# Mutating a minibinder against a YtkA-like domain

The target is a YtkA-like domain-containing protein from a Planctomycetota bacterium: MLLIVFGALASCQSPLPLLRFPSGQAPLNEIFSFEVELVDGPAESVSVNADMPAHGHGMITEPVVIKIDETHYRVDGMMLHMPGYWEIYVEVSRNGQSERFMVPLTLEAWQ

The starting binder has 64 residues: MSEERITIKPSADGRELIVKVPDYLDEEGREELRHVLRILLRNPVYREQAREFAREHGLLEELQ

Computed backbone of the complex, before any changes:
């Protein structure tokens, strides 16, 4: 059977957006901004949130996403206020459809 | 009670914070509020707003 089936599955997902944190990593216990760069072309809109799956609640803040240009967004008002495992969600809307990306990260208590 | 947790949103211009505090917070919620206020008090953009919020709610001295 052809690899075409496997290729079609791969073609259903866009590349993960690039997240650029102010000092190369997301800080613990700070309210901060970071940037999102879209790899697979422009979007109509981008939204961002995060949560800790083990704790059952998300961020206390609701970040604001500001479009810088067609593929570049600034996210203001992020706050990762507990050490541990976080998931950052980036939702990208293109052509009337949304795609949700998950970026895992772990914040150490000492950082 | 409408919510059991505080929520915070930057204003559209990013210079202010819009804070919603539930009518009731249990001890865990109050500790979370204290923790968050300490974070905001260290940030130069939001420090004065956080001080005023803490003062208005009688929290300023315990957070210093």
């Amino acid at each position: 059977m052809l690899l075409i089936v496997f290729g079609a599955l791969a073609s259903c997902q866009s590349p993960l957006p690039l997240l650029r944190f102010p000092s190369g990593q997301a800080p613990l216990n700070e309210i901060f901004s970071f940037e999102v760069e879209l790899v697979d072309g422009p979007a109509e809109s981008v939204s961002v949130n995060a949560d800790m799956p083990a704790h059952g609640h998300g961020m206390i803040t609701e970040p604001v996403v500001i479009k810088i240009d067609e593929t570049h967004y600034r996210v203001d008002g992020m706050m990762l206020h507990m050490p541990g495992y976080w998931e950052i969600y980036v939702e990208v809307s293109r052509n009337g459809q949304s795609e949700r990306f998950m970026v895992p990260l772990t914040l150490e208590a000492w950082q | 009670m409408s919510e059991e947790r505080i929520t915070i949103k930057p204003s559209a211009d990013g210079r202010e914070l819009i804070v919603k505090v539930p009518d009731y917070l249990d001890e865990e919620g109050r500790e979370e509020l204290r923790h968050v206020l300490r974070i905001l008090l260290r940030n130069p953009v939001y420090r004065e707003q956080a001080r005023e919020f803490a003062r208005e709610h009688g929290l300023l001295e315990e957070l210093q």

The target's site combines loop residues Asn29, Glu30, Ile31, His57, Ile60, Thr61, Glu62, Met79, His81 and Met82 with strand residues Val64, Asp76 and Gly77. All structures and binding effects here come from computation, not experiment. Each variant is compared with its parent, the best design so far, and mutations always refer to the binder.

## 1. Asn43→Pro

Asn43, in the loop after helix 1, touches target Ile31 and hydrogen-bonds to its backbone. The variant is predicted to bind far more weakly than the parent. No reliable complex emerges, perhaps because proline cannot donate a hydrogen bond and constrains the loop.

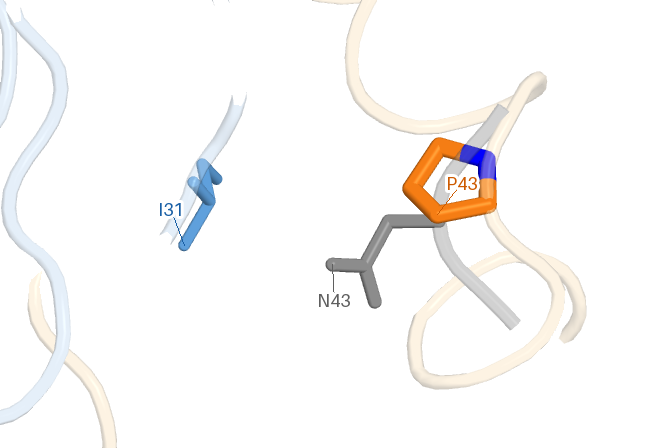
Asn43→Pro beside target Ile31, with the old side chain gray, the new one orange and target residues blue. In every panel, a dashed line is a polar contact in that particular model; only those that persist from model to model count as bonds in the text.

## 2. Arg42→Met

Arg42, on helix 1, hydrogen-bonds to the backbone of target Asn29. Methionine is expected to impair binding severely. The binder's placement becomes uncertain, plausibly because a thioether cannot replace arginine's donor groups.

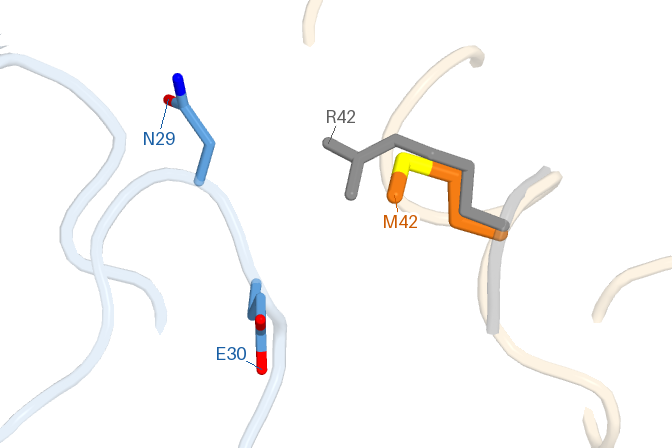
Arg42→Met overlaid on the parent's pose, near target Asn29 and Glu30.

## 3. Tyr46→Val

Tyr46, on helix 2, rests against target Ile31. What follows from valine is a large predicted impairment, with no dependable binding mode. Valine may be too short to reach Ile31, and it suits helices poorly.

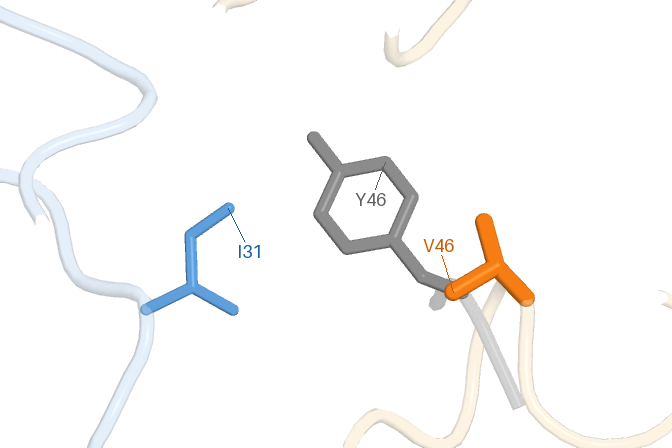
Tyr46→Val overlaid on the parent's pose, beside target Ile31.

## 4. Leu40→Tyr + Asn43→Ser

Leu40, on helix 1, contacts target Ile31 and Met79, while Asn43 bonds to the Ile31 backbone. Under this variant, interaction is expected to be strongly disfavoured. The model finds no convincing arrangement. Tyrosine could crowd the hydrophobic patch, or serine could fall short of the backbone.

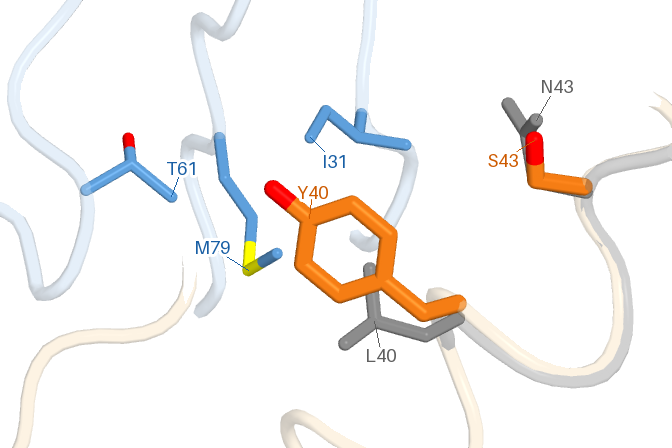
Leu40→Tyr + Asn43→Ser overlaid on the parent's pose, with target Ile31, Thr61 and Met79.

## 5. Arg5→Leu + Tyr46→Phe

Loop residue Arg5 touches target His57 and Ile60, and hydrogen-bonds to that histidine and the Gly58 backbone. Tyr46 lies on target Ile31. This variant is predicted to show much weaker binding than the parent. Its pose is unresolved, and since both mutations remove polar groups, neither can be singled out.

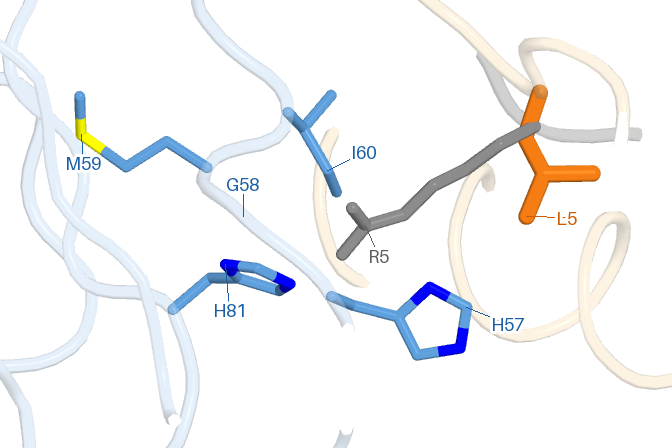
Arg5→Leu near target His57, Gly58 and Ile60.

## 6. Glu32→Asp

Glu32, on helix 1, leans on target Ile60 and hydrogen-bonds to His81. Aspartate impairs the modelled binding. It keeps the Ile60 contact but loses the His81 bond, and the binder shifts. Binder Thr7 now meets target Glu62, but Arg5 loses both hydrogen bonds and Ile8 its backbone bond to target Ile60. With charge unchanged, reach seems to be the issue.

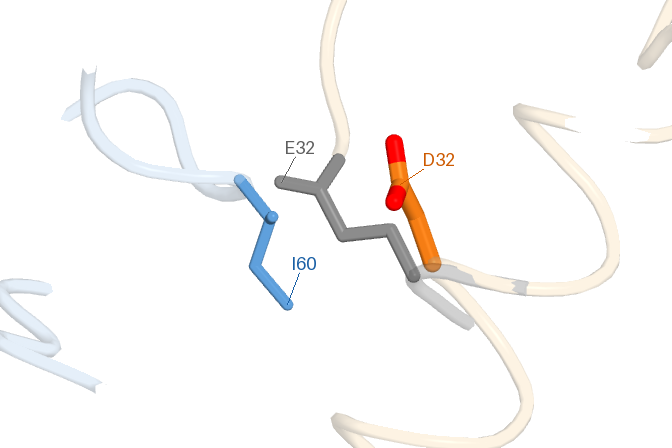
Glu32→Asp beside target Ile60, with the parent overlaid on the new pose.

## 7. Pro10→Gln

Pro10, in strand 1, sits against target Val64. Glutamine brings a large predicted impairment and leaves the docking uncertain. Proline's rigid ring may help shape this stretch of the binder.

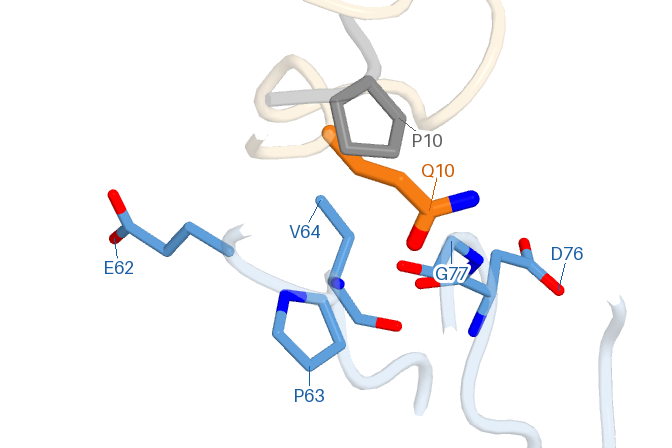
Pro10→Gln overlaid on the parent's pose, near target Glu62, Val64 and Asp76.

## 8. His35→Tyr

His35, on helix 1, lies against target His81 and hydrogen-bonds to both its backbone and Asn29. With tyrosine, interaction is expected to be heavily disfavoured. No trustworthy pose results. The larger ring probably cannot reproduce histidine's bridge between two loops.

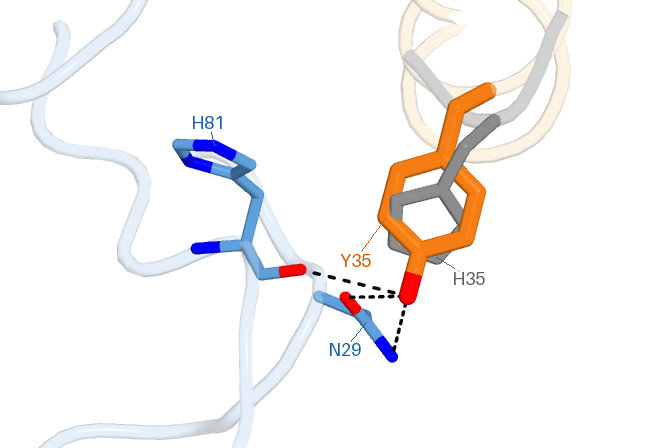
His35→Tyr with target Asn29 and His81.

## 9. Leu17→Ile

Leu17, in strand 2, only grazes target Ile31. The variant is predicted to bind more weakly than the parent. Isoleucine grazes Ile31 too, but binder Leu40 loses target Met79, suggesting that the altered branching disturbs nearby packing.

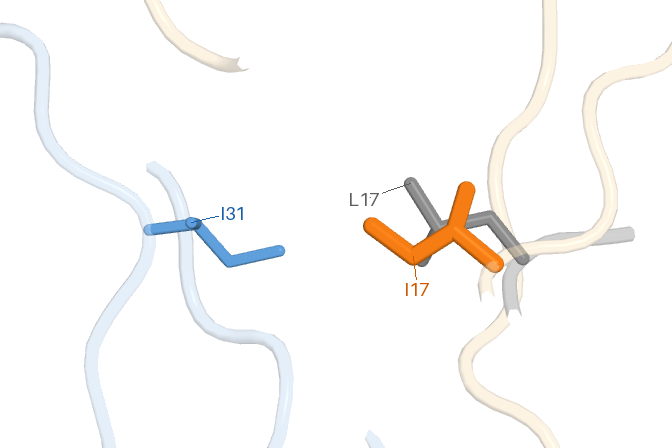
Leu17→Ile near target Ile31.

## 10. Arg5→Ile + Ile39→Met

Arg5 bonds to target His57 and Gly58, while Ile39, on helix 1, nestles against target Asn29, Glu30 and Met79. The pair greatly impairs computed binding. Without a credible complex, lost hydrogen bonds and a poorer fit at position 39 both remain possible causes.

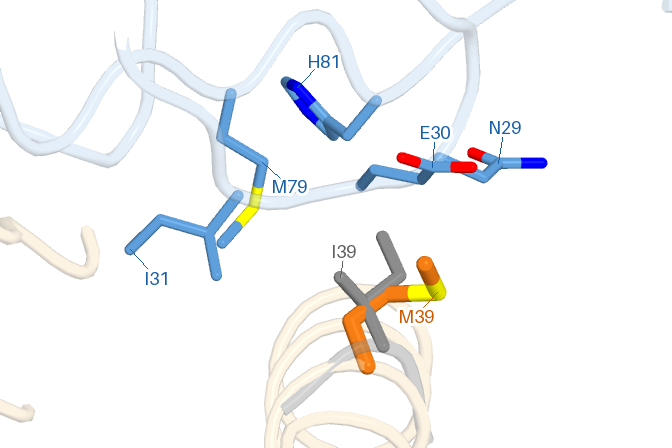
Ile39→Met overlaid on the parent's pose, among target Asn29, Glu30, Ile31 and Met79.

## 11. His35→Leu

His35, which links target Asn29 and His81, now becomes leucine. What follows is a predicted impairment. Leucine still touches His81 but makes neither hydrogen bond. Binder Pro10 gains target Asp76, while Arg5 lets go of target His57 and Gly58. Packing alone apparently cannot replace histidine's polar bridge.

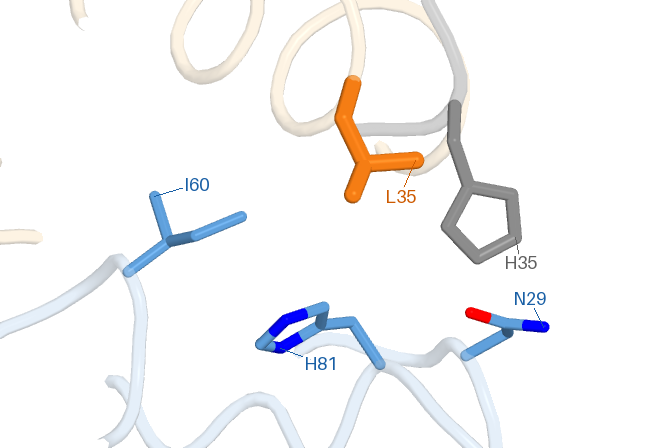
His35→Leu with target Asn29, Ile60 and His81.

## 12. Glu32→Thr + Leu40→Arg

Glu32 bonds to target His81, and Leu40 covers target Ile31 and Met79. Interaction is predicted to be sharply disfavoured under this variant. The binder finds no clear placement. Threonine may lack reach, and arginine would put charge on a greasy surface, so either could be responsible.

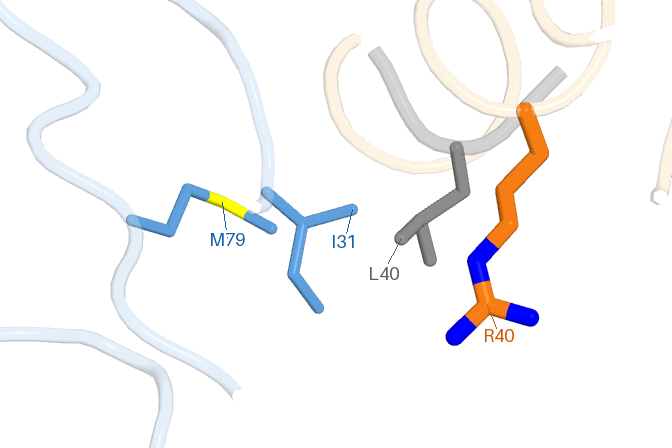
Leu40→Arg overlaid on the parent's pose, with target Ile31 and Met79.

## 13. Ile39→Ser

Ile39 fills the space by target Asn29, Glu30 and Met79. The serine variant is expected to show far weaker binding than the parent, and it yields no reliable structure of the complex. A small polar side chain likely leaves a gap in the middle of the interface.

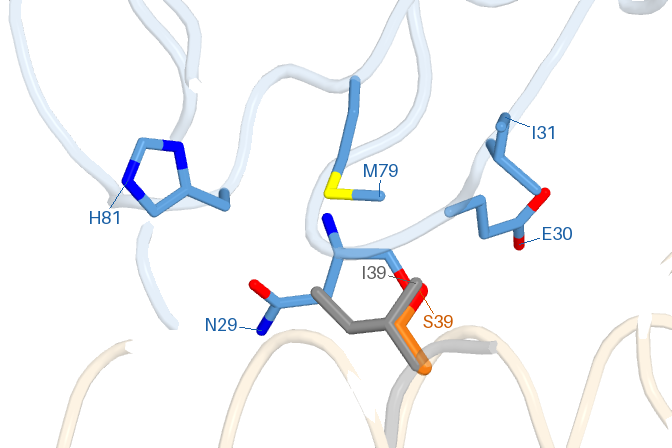
Ile39→Ser overlaid on the parent's pose, among target Asn29, Glu30, Ile31 and Met79.

## 14. Arg5→Tyr + Ile39→Ala

Arg5 engages the target loop around His57, and Ile39 contacts target Asn29, Glu30 and Met79. Together these mutations are predicted to impair binding badly. The pose is again uncertain. Lost bulk at position 39 would fit the serine result, though neither change is isolated.

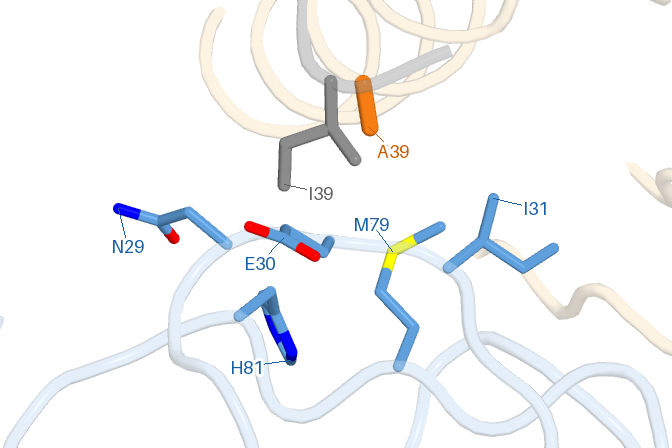
Ile39→Ala overlaid on the parent's pose, among target Asn29, Glu30, Ile31 and Met79.

## 15. Pro10→Val + Val36→Thr

Pro10 touches target Val64, and Val36, on helix 1, contacts target Ile60 and Met79. The predicted consequence is severe impairment, without a well-defined complex. Losing proline's ring could matter, as could a hydroxyl between two hydrophobic residues.

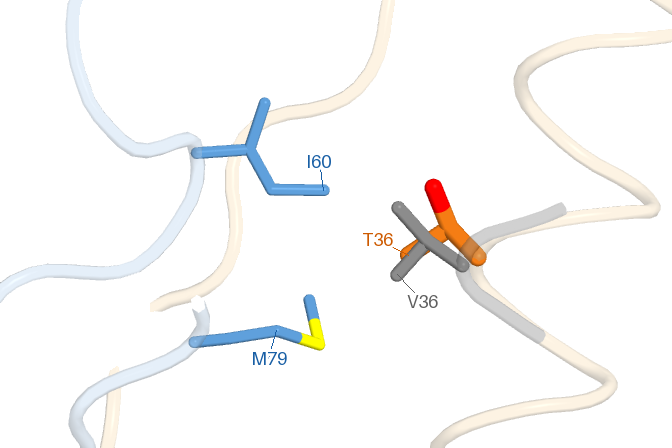
Val36→Thr with target Ile60 and Met79.

## 16. Arg5→Tyr + His57→Asn

Arg5 bonds to target His57 and Gly58 and touches Ile60. The binder's own His57, on helix 2, has no persistent target contact. Under this variant, interaction is expected to be favoured, and it becomes the parent.

Tyr5 keeps only the Ile60 contact, and Asn57 stays off the target. Binder Glu32 gains a hydrogen bond to target His57, while Leu40 loses target Met79. Neither mutation can claim the gain alone, but Arg5's bonds appear dispensable here, which points toward Ile39→Ala as the trouble in variant 14.

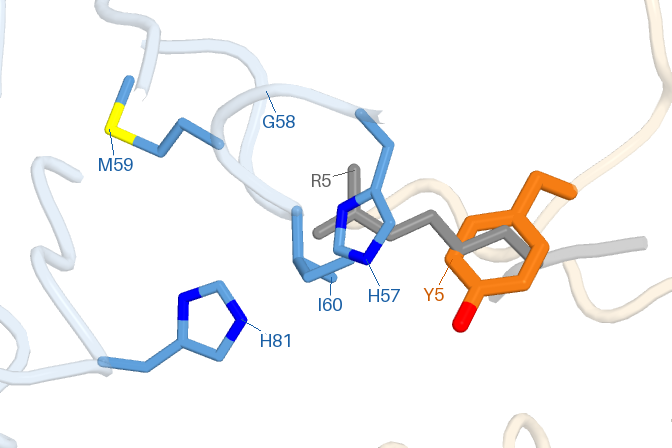
Arg5→Tyr near target His57, Gly58 and Ile60.

## 17. Val36→Gly + Leu40→Met

In the new parent, Val36 contacts target Met79 and Leu40 contacts target Ile31. This variant is predicted to bind much more weakly, and no dependable pose is found. Glycine removes a side chain and tends to loosen helices, though methionine may contribute too.

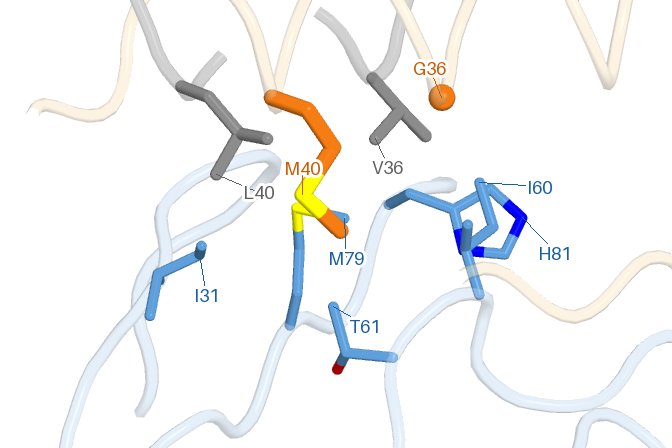
Val36→Gly + Leu40→Met with target Ile31, Ile60 and Met79.

## 18. Leu40→Met + Glu52→Ala

Leu40 rests on target Ile31, while Glu52, on helix 2, makes no lasting target contact. The pair is expected to impair binding. Met40 only brushes Ile31, and Ala52 stays clear. Binder Ile39 picks up Ile31, but Asn43 stops packing against it and Glu32 leaves target Ile60. Flexible methionine may fit less snugly than leucine, although it is never tested alone.

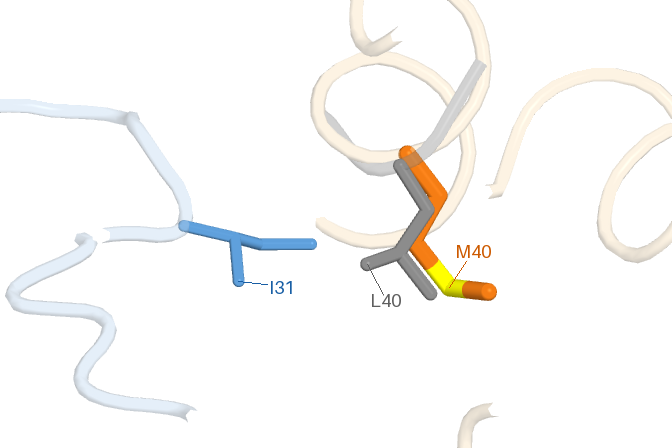
Leu40→Met beside target Ile31.

## 19. Gln49→Ala

Gln49, on helix 2, has no consistent contact with the target. What follows from alanine is a large predicted enhancement, so the mutation is kept.

Ala49 does not touch the target either. Elsewhere, Ile39 gains target Ile31, Leu40 regains Met79, and Asn43 recovers its bond to the Ile31 backbone, while Tyr5 leaves target Ile60 and Pro10 leaves Val64. The effect looks indirect: alanine may stabilise helix 2 or let the helices settle together, but the contacts cannot establish that.

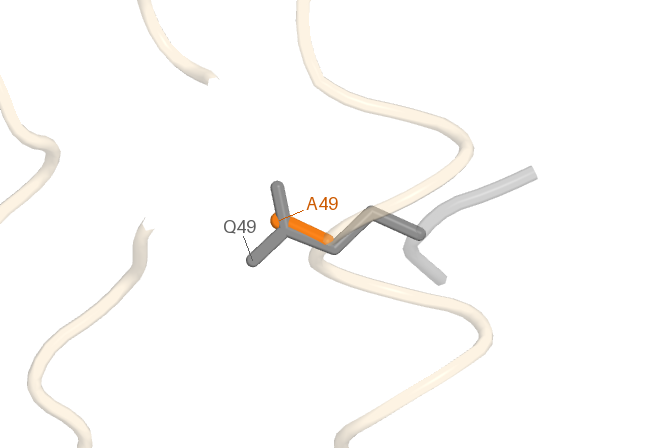
Gln49→Ala, with no target residue close enough to be drawn.

## What this target wants

The best design carries Arg5→Tyr + Gln49→Ala + His57→Asn, with a confidently modelled interface and far better predicted binding than the start: MSEEYITIKPSADGRELIVKVPDYLDEEGREELRHVLRILLRNPVYREAAREFARENGLLEELQ

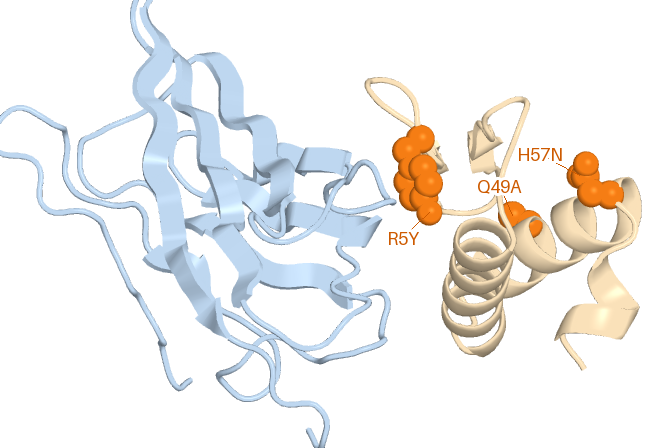
The final complex, with the target pale blue, the binder pale orange and mutated side chains as orange spheres.

The predictions favour a hydrophobic centre, with binder Val36, Ile39 and Leu40 covering target Ile31, Ile60 and Met79, and a large ring at Tyr46 against Ile31. Binder Ile8 adds backbone hydrogen bonds to target Ile60 and Glu62.

Around that centre, they favour polar side chains of the right length: binder Glu32 reaching target His81, His35 bridging Asn29 and His81, and Arg42 and Asn43 bonding to the backbones of Asn29 and Ile31. Binder Pro10 and Leu17 seem worth keeping despite little final contact.

The models argue against shortening or removing those polar groups, and against small or polar replacements in the centre, though the evidence at positions 36 and 40 comes only from paired mutations. They leave room for change at the edge and off the interface, favouring alanine at 49, and tyrosine at 5 together with asparagine at 57.